# Shaping an antibody against a putative pre-16S rRNA nuclease

The target is a putative pre-16S rRNA nuclease from the Parcubacteria group, possibly one domain of it: MAALKQNYLGVDWGEKRIGLALGFAETKMALPFKTVSSLGELLAVIKAEEIEVIVLGNPQKLSGERSDNRKWLLFYSALKEKVSLPLYLQDERLSSKAVDALIGSKKDKVGRDEMAAAFILQAFFDSE

The starting antibody Fv, numbered sequentially along each chain: VH: DVQLQESGPSLVKPSQTLSLTCSVTGDSVSSSVWSWIRKFPGNRLEYMGYVSPSGSTYYNPSLKSRISITRDTSKNQYYLDLNSVTTEDTATYYCANYHLIYWGQGTLVTVSA VL: DIVLTQSPATLSVTPGNSVSLSCRASQSVSFQLHWYQQKSHESPRLLIKAATILNSGIPSRFSGSGSGTDFTLSINSVETEDFGMYFCQQDRKLPFTFGGGTKLEIK

Folding the sequences together gives this model.
């Protein structure tokens, strides 16, 4: 056996910023990676990092009528259209609060989006 | 842009192996997950399985390990082998991407003595 | 496996009238329910993604609604090119599954 080298990408989508995390099936450990600002940049990362599985944060209560829920759903739909890779949804309710609690310093603002993505991906690994 | 085309025999005898090829253009077989689906007489659709960029596979348990999905990245093709077929395997076979957005035209395979 | 039950099996309609097609899942698929059209001798055509999102190039007379276990595809003012088979499909859980289909035919 070669252990499968499946590269996982955790995604914390926002309208202005998209946080990314990397993980591997072999280790099941998620690491903050980078932040991008568009779907096009995300697609370039997926290609460059040879991503095989995407784990997208699922905002709470999609049944509610909020404009951010609609925009996230449009992003999800566009992503499915552009990439032919497994796309798993991970509940991010607790992840967002955990990230906010850990990122208390104003000096360390750069890591928030990436850390949120890492929590999303790590929660996915921990659930299976 | 992504186009898929199935090819292979239209008639297979019972107990033989059904073998099909999917030729892909507009995307790389080595960078995406690719699926096989079949449609039985009577309009029942069945997801058969996939092959991933790493060569990992998923097979529908309903096929009882009779299925194998492989690929040849140098030809940009992937393949379906279904062993020990019976007349109940008569169906139109489709290749598609993972999210089932891009489909081939389908090929009817009849299993008959 | 998640079973998708479509009703009715056949729906006869006069062009210009509106119809609704039903898909019920045996367990929640959240919003991961998609709708396809298939005409004779063609491959399936994706109409609606994620229960409610119209696929690129699909006429706006098509719409989808629902979440969880109950889903509806609506066609406002059916046109003659709309006749054919309609399938729902879920990708919440492997194996992906399809409904048994609804045949839309001219009355």
């Amino acid at each position: 056996m070669a252990a499968l080298k499946q590269n996982y990408l955790g995604v914390d989508w926002g309208e202005k910023r998209i946080g990314l995390a990397l993980g591997f099936a072999e280790t099941k450990m998620a690491l903050p990676f980078k932040t991008v600002s568009s779907l096009g940049e995300l697609l370039a990362v997926i290609k460059a990092e040879e991503i095989e599985v995407i784990v997208l944060g699922n905002p709470q209560k999609l049944s509610g009528e909020r404009s951010d829920n609609r925009k996230w759903l449009l992003f999800y739909s566009a992503l499915k259209e552009k990439v032919s890779l497994p796309l798993y949804l991970q509940d991010e309710r607790l992840s967002s609060k955990a990230v906010d609690a850990l990122i208390g310093s104003k000096k360390d603002k750069v890591g928030r989006d990436e850390m949120a993505a890492a929590f999303i991906l790590q929660a996915f690994f921990d659930s299976e | 842009d992504v186009q898929l085309q199935e090819s292979g025999p239209s008639l297979v005898k019972p107990s033989q192996t059904l073998s099909l090829t999917c030729s892909v253009t507009g995307d790389s077989v080595s960078s995406s997950v690719w699926s096989w689906i079949r449609k039985f007489p009577g309009n029942r659709l069945e997801y058969m399985g996939y092959v991933s960029p790493s060569g990992s596979t998923y097979y529908n348990p309903s096929l009882k390990s009779r299925i194998s999905i492989t690929r040849d990245t140098s030809k940009n093709q992937y393949y379906l082998d279904l062993n020990s077929v019976t007349t109940e395997d008569t169906a139109t076979y489709y290749c598609a991407n993972y999210h089932l957005i891009y489909w081939g035209q389908g090929t009817l395979v009849t299993v008959s003595a | 496996d998640i079973v998708l039950t479509q009703s009715p099996a056949t729906l006869s309609v006069t062009p210009g009238n509106s119809v609704s097609l039903s898909c019920r899942a045996s367990q929640s698929v959240s919003f991961q329910l998609h709708w396809y059209q298939q005409k004779s001798h063609e491959s399936p055509r994706l109409l609606i993604k994620a229960a409610t999102i119209l696929n690129s190039g699909i006429p706006s007379r098509f719409s989808g609604s629902g979440s969880g276990t109950d889903f509806t595809l609506s066609i406002n003012s059916v046109e003659t090119e709309d006749f054919g088979m309609y399938f729902c499909q879920q990708d919440r859980k492997l194996p992906f599954t399809f409904g048994g289909g609804t045949k839309l035919e001219i009355k």

Every structure and effect on binding here is a prediction model's presumably sensible guess, and none has been measured.

## Heavy CDR-H3 and the light framework

The first step changes heavy N to F at position 97, heavy H to F at position 99 and light K to Q at position 49. The modelled interface deteriorates. Heavy N97 hydrogen bonds to target S84, and heavy H99 to target K80 and the backbone of V83 and L85. The phenylalanines still touch the target but cannot form these bonds. Light Q49 also reduces a salt bridge with target E81 to a hydrogen bond. Lost polar pairing is a plausible cause, though no mutation is isolated. The starting design remains the current lead.

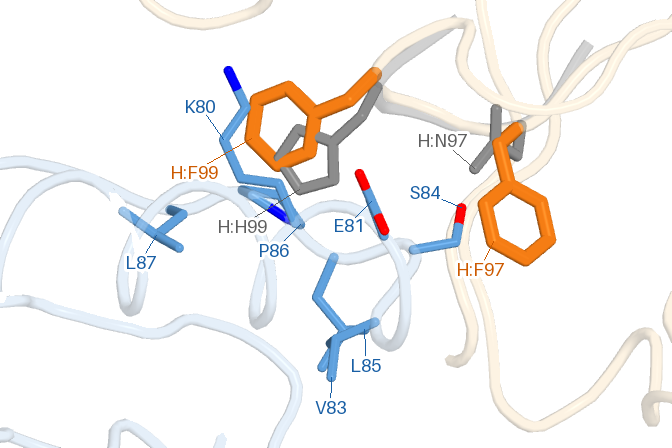
Heavy N to F at position 97 and H to F at position 99 near target K80, V83, S84 and L85, with old side chains gray, new ones orange and target residues blue. The close-ups each come from a single predicted structure, whose polar contacts are dashed; the text counts only contacts that most of the models share.

## The first and second loops of both chains

Next come heavy S to A at position 32, heavy S to R at position 56 and light T to D at position 52. Together they are expected to help. Heavy A32 rests against target S84 as the serine does. Heavy R56 spans a gap that serine leaves open, hydrogen bonding to target Q6 and the backbone of L4. Light D52 turns a glancing contact into salt bridges with target R66 and R70. The wider footprint may explain the gain, but the credit belongs to the set. All three mutations enter the current lead.

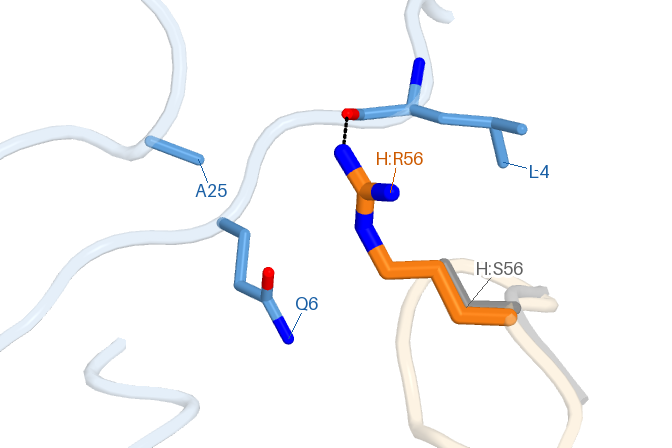
Heavy S to R at position 56, with target L4, Q6 and A25.

Changing heavy S to N at position 31, in CDR-H1, has a neutral predicted effect. Either side chain only grazes target L85, and the serine stays.

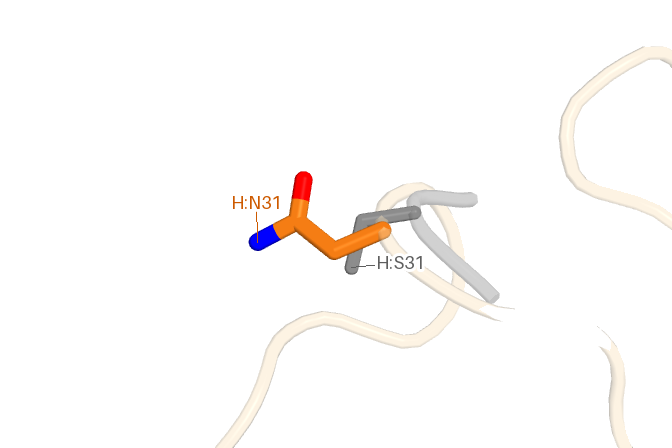
Heavy S to N at position 31, with no target residue near enough to draw.

With light H to F at position 34, in CDR-L1, the modelled interface holds steady. Phenylalanine gives up the histidine's hydrogen bond to target K80, which suggests that this bond is dispensable, perhaps because light D91 also pairs with that lysine. The current lead keeps histidine.

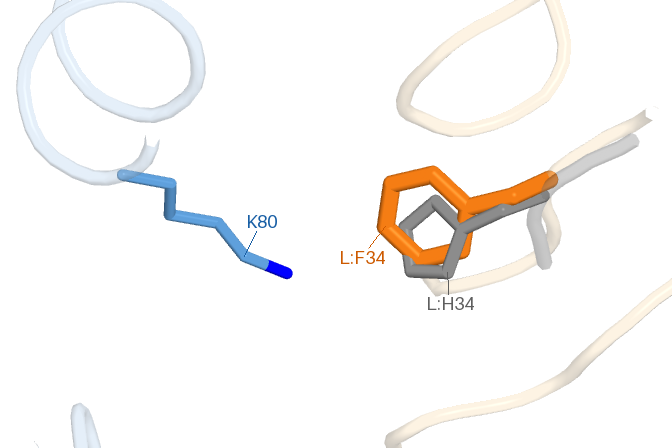
Light H to F at position 34, beside target K80.

The next step, heavy R to K at position 56, is expected to make little difference. Lysine keeps the positive charge and a hydrogen bond to target Q6 but loses the bond to the L4 backbone, apparently at little cost. Arginine is retained.

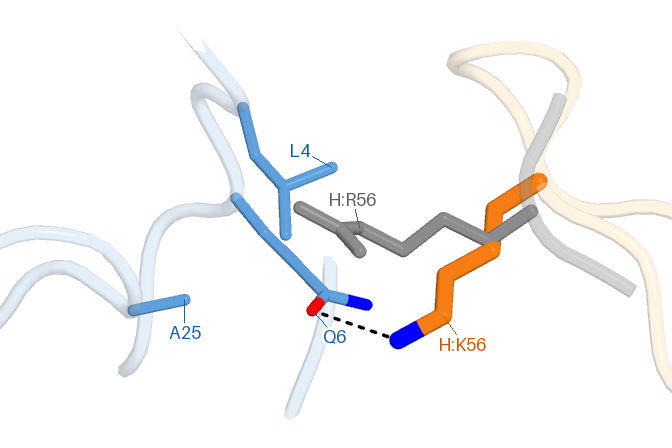
Heavy R to K at position 56, with target L4, Q6 and A25.

## Around target K80 and the S84 loop

This step combines heavy A to G at position 32, heavy Y to G at position 98 and light D to E at position 91. The predicted effect is strongly negative. In CDR-H3, heavy Y98 lies across target S84, L85 and P86, whereas glycine offers only a backbone hydrogen bond to S84. Heavy G32 loses most of the alanine's contact with S84, while light E91 preserves the salt bridge to target K80. Stripping side chains from this patch, and perhaps loosening the antibody's loops, is the likeliest explanation, although the mutations cannot be judged separately. None is kept.

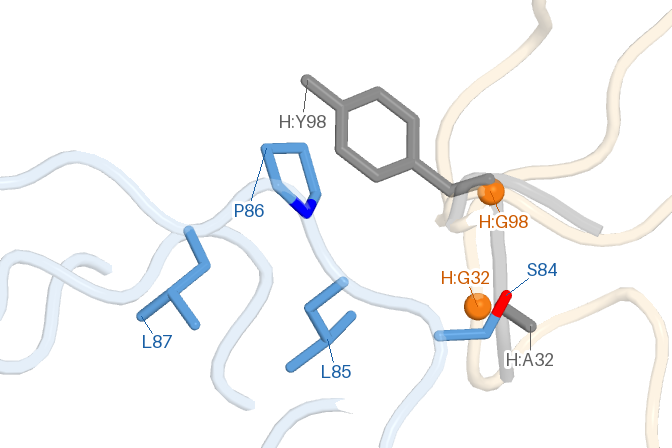
Heavy Y to G at position 98 and A to G at position 32, with target S84 through L87.

Light A to L at position 50, in CDR-L2, leaves predicted binding about the same. Alanine touches target Y76, and leucine extends along that helix to L73, S77 and K80. Elsewhere, heavy H99 gains contacts while heavy A32 and light H34 lose theirs. The extra bulk seems to bring no net benefit, so alanine stays.

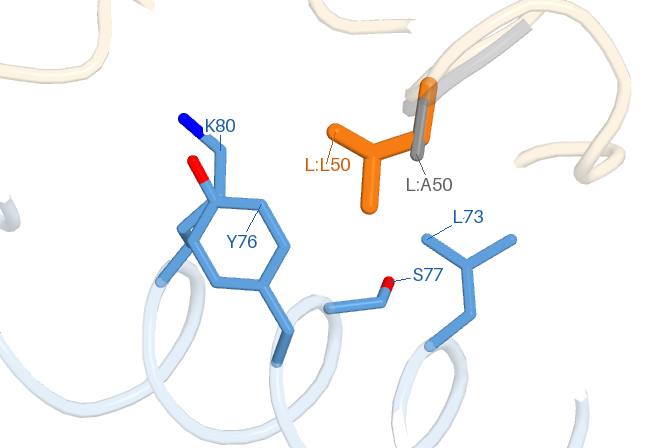
Light A to L at position 50, against target L73, Y76, S77 and K80.

## The rim of the interface

Heavy S to N at position 31 returns, now with light L to F at position 33 and light R to K at position 92. The modelled interface is no better or worse. Heavy position 31 still just brushes target L85, and neither light position engages the target consistently before or after. The current lead is unchanged.

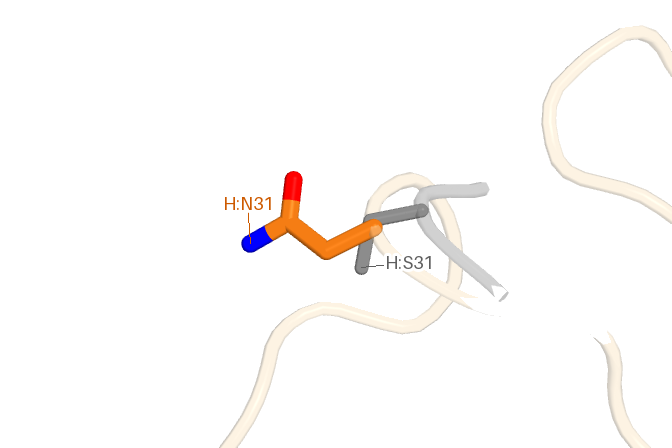
Heavy S to N at position 31, with no target residue in drawing range.

For light S to E at position 30, in CDR-L1, the predicted effect is negligible. A faint contact with target E65 gives way to an equally faint one with N58, and light D52 loses its salt bridge to target R66. The mutation is dropped.

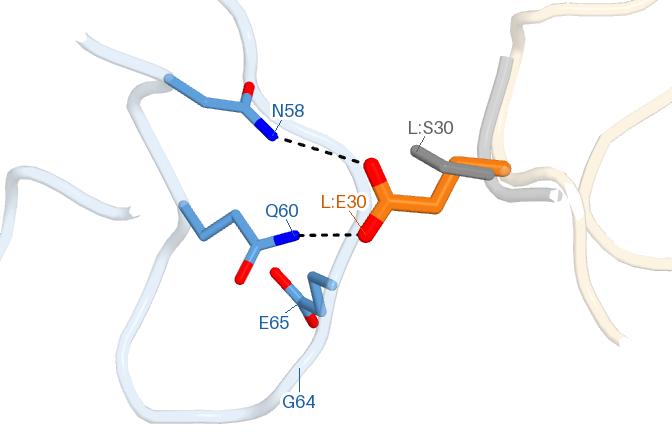
Light S to E at position 30, near target N58, Q60 and E65.

Another step makes heavy P to G at position 53, heavy R to Y at position 56 and light D to S at position 52. The combination is expected neither to help nor to hurt. Glycine loses the proline's contact with target E52 and L85, tyrosine leans on target L4 and Q6 without the arginine's hydrogen bonds, and serine forfeits the aspartate's salt bridges. New contacts from heavy H99 and I101 to target K80 may compensate, but the contacts do not clearly explain the tolerance. The current lead stands.

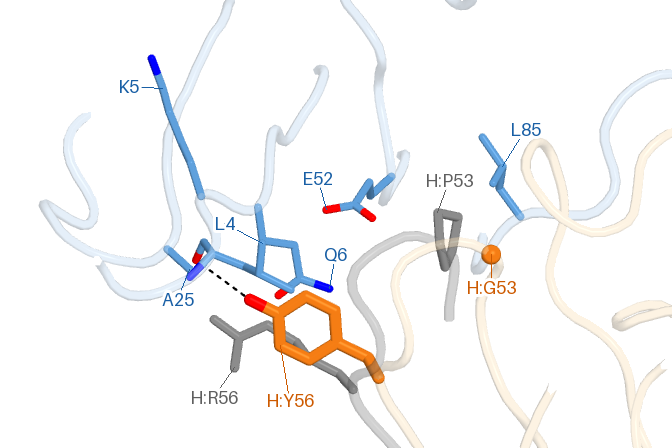
Heavy R to Y at position 56 and P to G at position 53, with target L4, Q6, E52 and L85.

Light S to A at position 28, in CDR-L1, leaves the modelled interface on a par with the current lead. Only a marginal contact with target S63 disappears, and the mutation is not adopted.

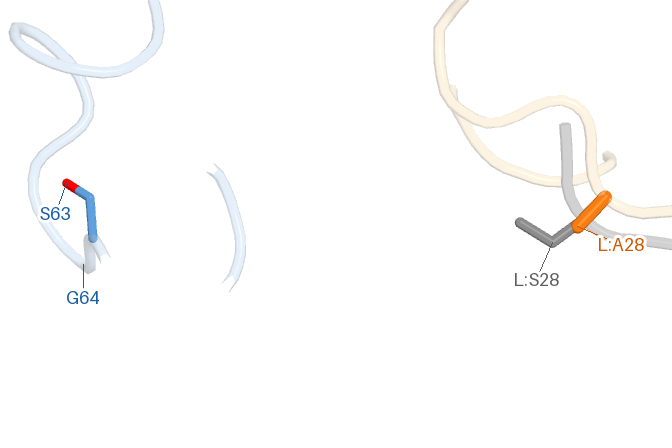
Light S to A at position 28, near target S63 and G64.

## The base of CDR-H3 and the second loops

Now heavy R to K at position 56 joins heavy I to P at position 101 and heavy Y to F at position 102. This set is expected to hurt. Heavy I101 sits against target E81 and heavy Y102 skims it, but neither replacement holds a contact, and heavy K56 scarcely reaches target Q6. Hydrogen bonds from heavy N97 to target S84 and from heavy H99 to target V83 also vanish, though new backbone bonds to S84 appear. Since the lysine is neutral alone, suspicion falls on the CDR-H3 pair, with proline possibly reshaping the loop. All three are discarded.

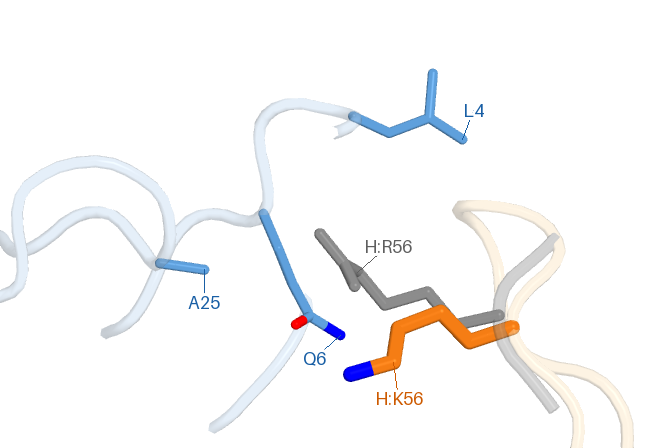
Heavy R to K at position 56, shown with target L4, Q6 and A25.

Light D to Y at position 52 has no clear predicted effect. The salt bridges to target R66 and R70 give way to a slight brush with L73, so those charge pairs appear to be optional. Aspartate stays in the current lead.

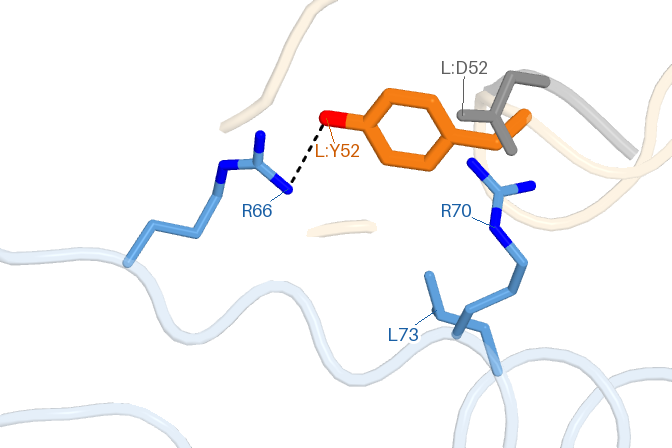
Light D to Y at position 52, with target R66, R70 and L73.

## CDR-H1 and CDR-L1

With heavy V to A at position 33, the modelled interface improves. Alanine keeps the backbone-to-backbone hydrogen bond with target S84 but sheds the valine's contacts with L85 and P86. Other heavy residues gain contacts: Y50 meets target P86, S52 hydrogen bonds to target E52, and H99 reaches target L87. The smaller side chain probably lets the heavy chain settle more snugly around this loop. The mutation joins the current lead.

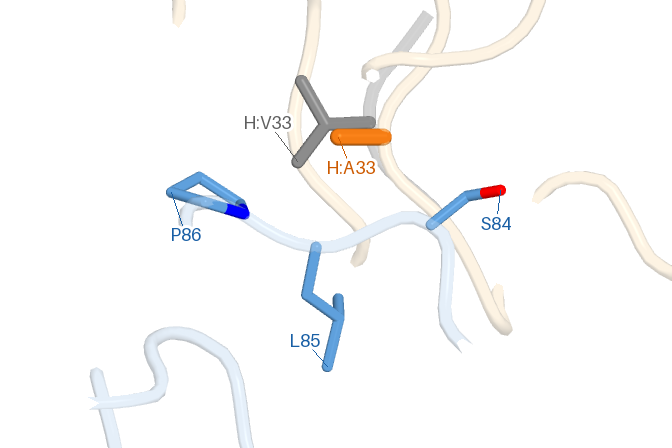
Heavy V to A at position 33, beside target S84, L85 and P86.

The following step brings heavy V to I at position 29, heavy S to D at position 31 and light S to E at position 30. The predicted effect is neutral. Heavy position 29 stays out of contact. Where the serines hardly touch the target, heavy D31 forms a salt bridge with target K47 and light E30 a hydrogen bond with target N58. Such peripheral bonds may only just repay the cost of displacing water. These mutations are left out.

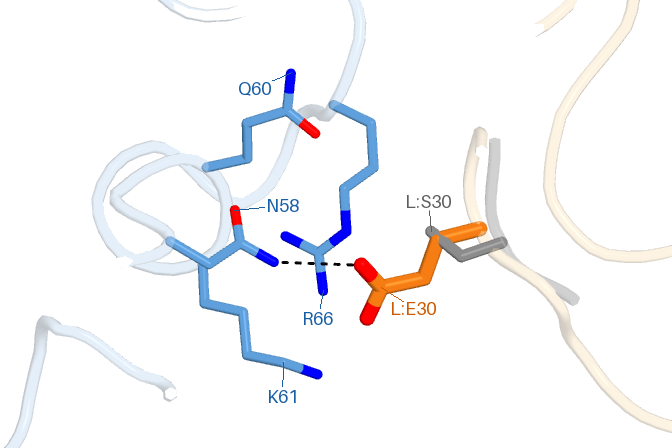
Light S to E at position 30, with target N58, Q60, K61 and R66.

## What this target wants from a binder

The best design overall carries heavy S to A at position 32, V to A at position 33 and S to R at position 56, plus light T to D at position 52. Its interface is confidently modelled, and it is predicted to bind better than the starting antibody.

Its sequence: VH: DVQLQESGPSLVKPSQTLSLTCSVTGDSVSSAAWSWIRKFPGNRLEYMGYVSPSGRTYYNPSLKSRISITRDTSKNQYYLDLNSVTTEDTATYYCANYHLIYWGQGTLVTVSA VL: DIVLTQSPATLSVTPGNSVSLSCRASQSVSFQLHWYQQKSHESPRLLIKAADILNSGIPSRFSGSGSGTDFTLSINSVETEDFGMYFCQQDRKLPFTFGGGTKLEIK

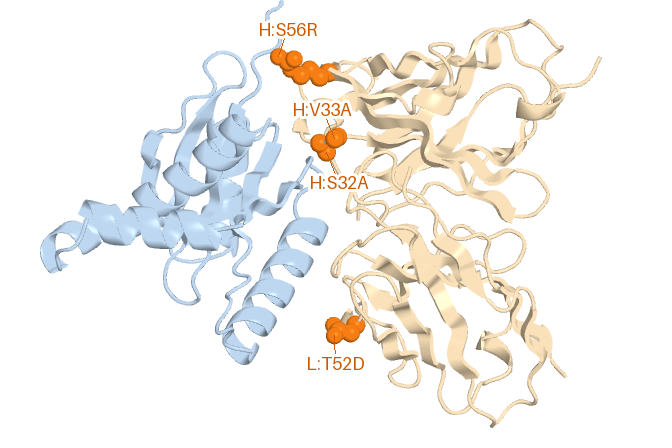
The whole final complex, with the target pale blue, the binder pale orange and side chains that differ from the start as orange spheres.

The predictions favor a close fit around the target loop from V83 to P86. On the heavy chain, that means a small residue at position 33 with its backbone bonded to target S84. Judging from combined mutations, it also means hydrogen-bonding side chains at 97 and 99, a broad one such as tyrosine at 98, and isoleucine at 101.

The light chain covers the neighboring helix. Light F31, never varied here, supplies an aromatic ring against target W72, L73 and Y76, while basic light K49 and acidic light D91 complement target E81 and K80, respectively.

The rim is more forgiving. Heavy position 56 accepts several side chains long enough to reach target Q6, and extra peripheral charge pairs bring no dependable predicted gain. The changes to avoid, each seen only in combination, are replacing the polar CDR-H3 residues with phenylalanine, cutting central side chains back to glycine and putting proline at the base of CDR-H3.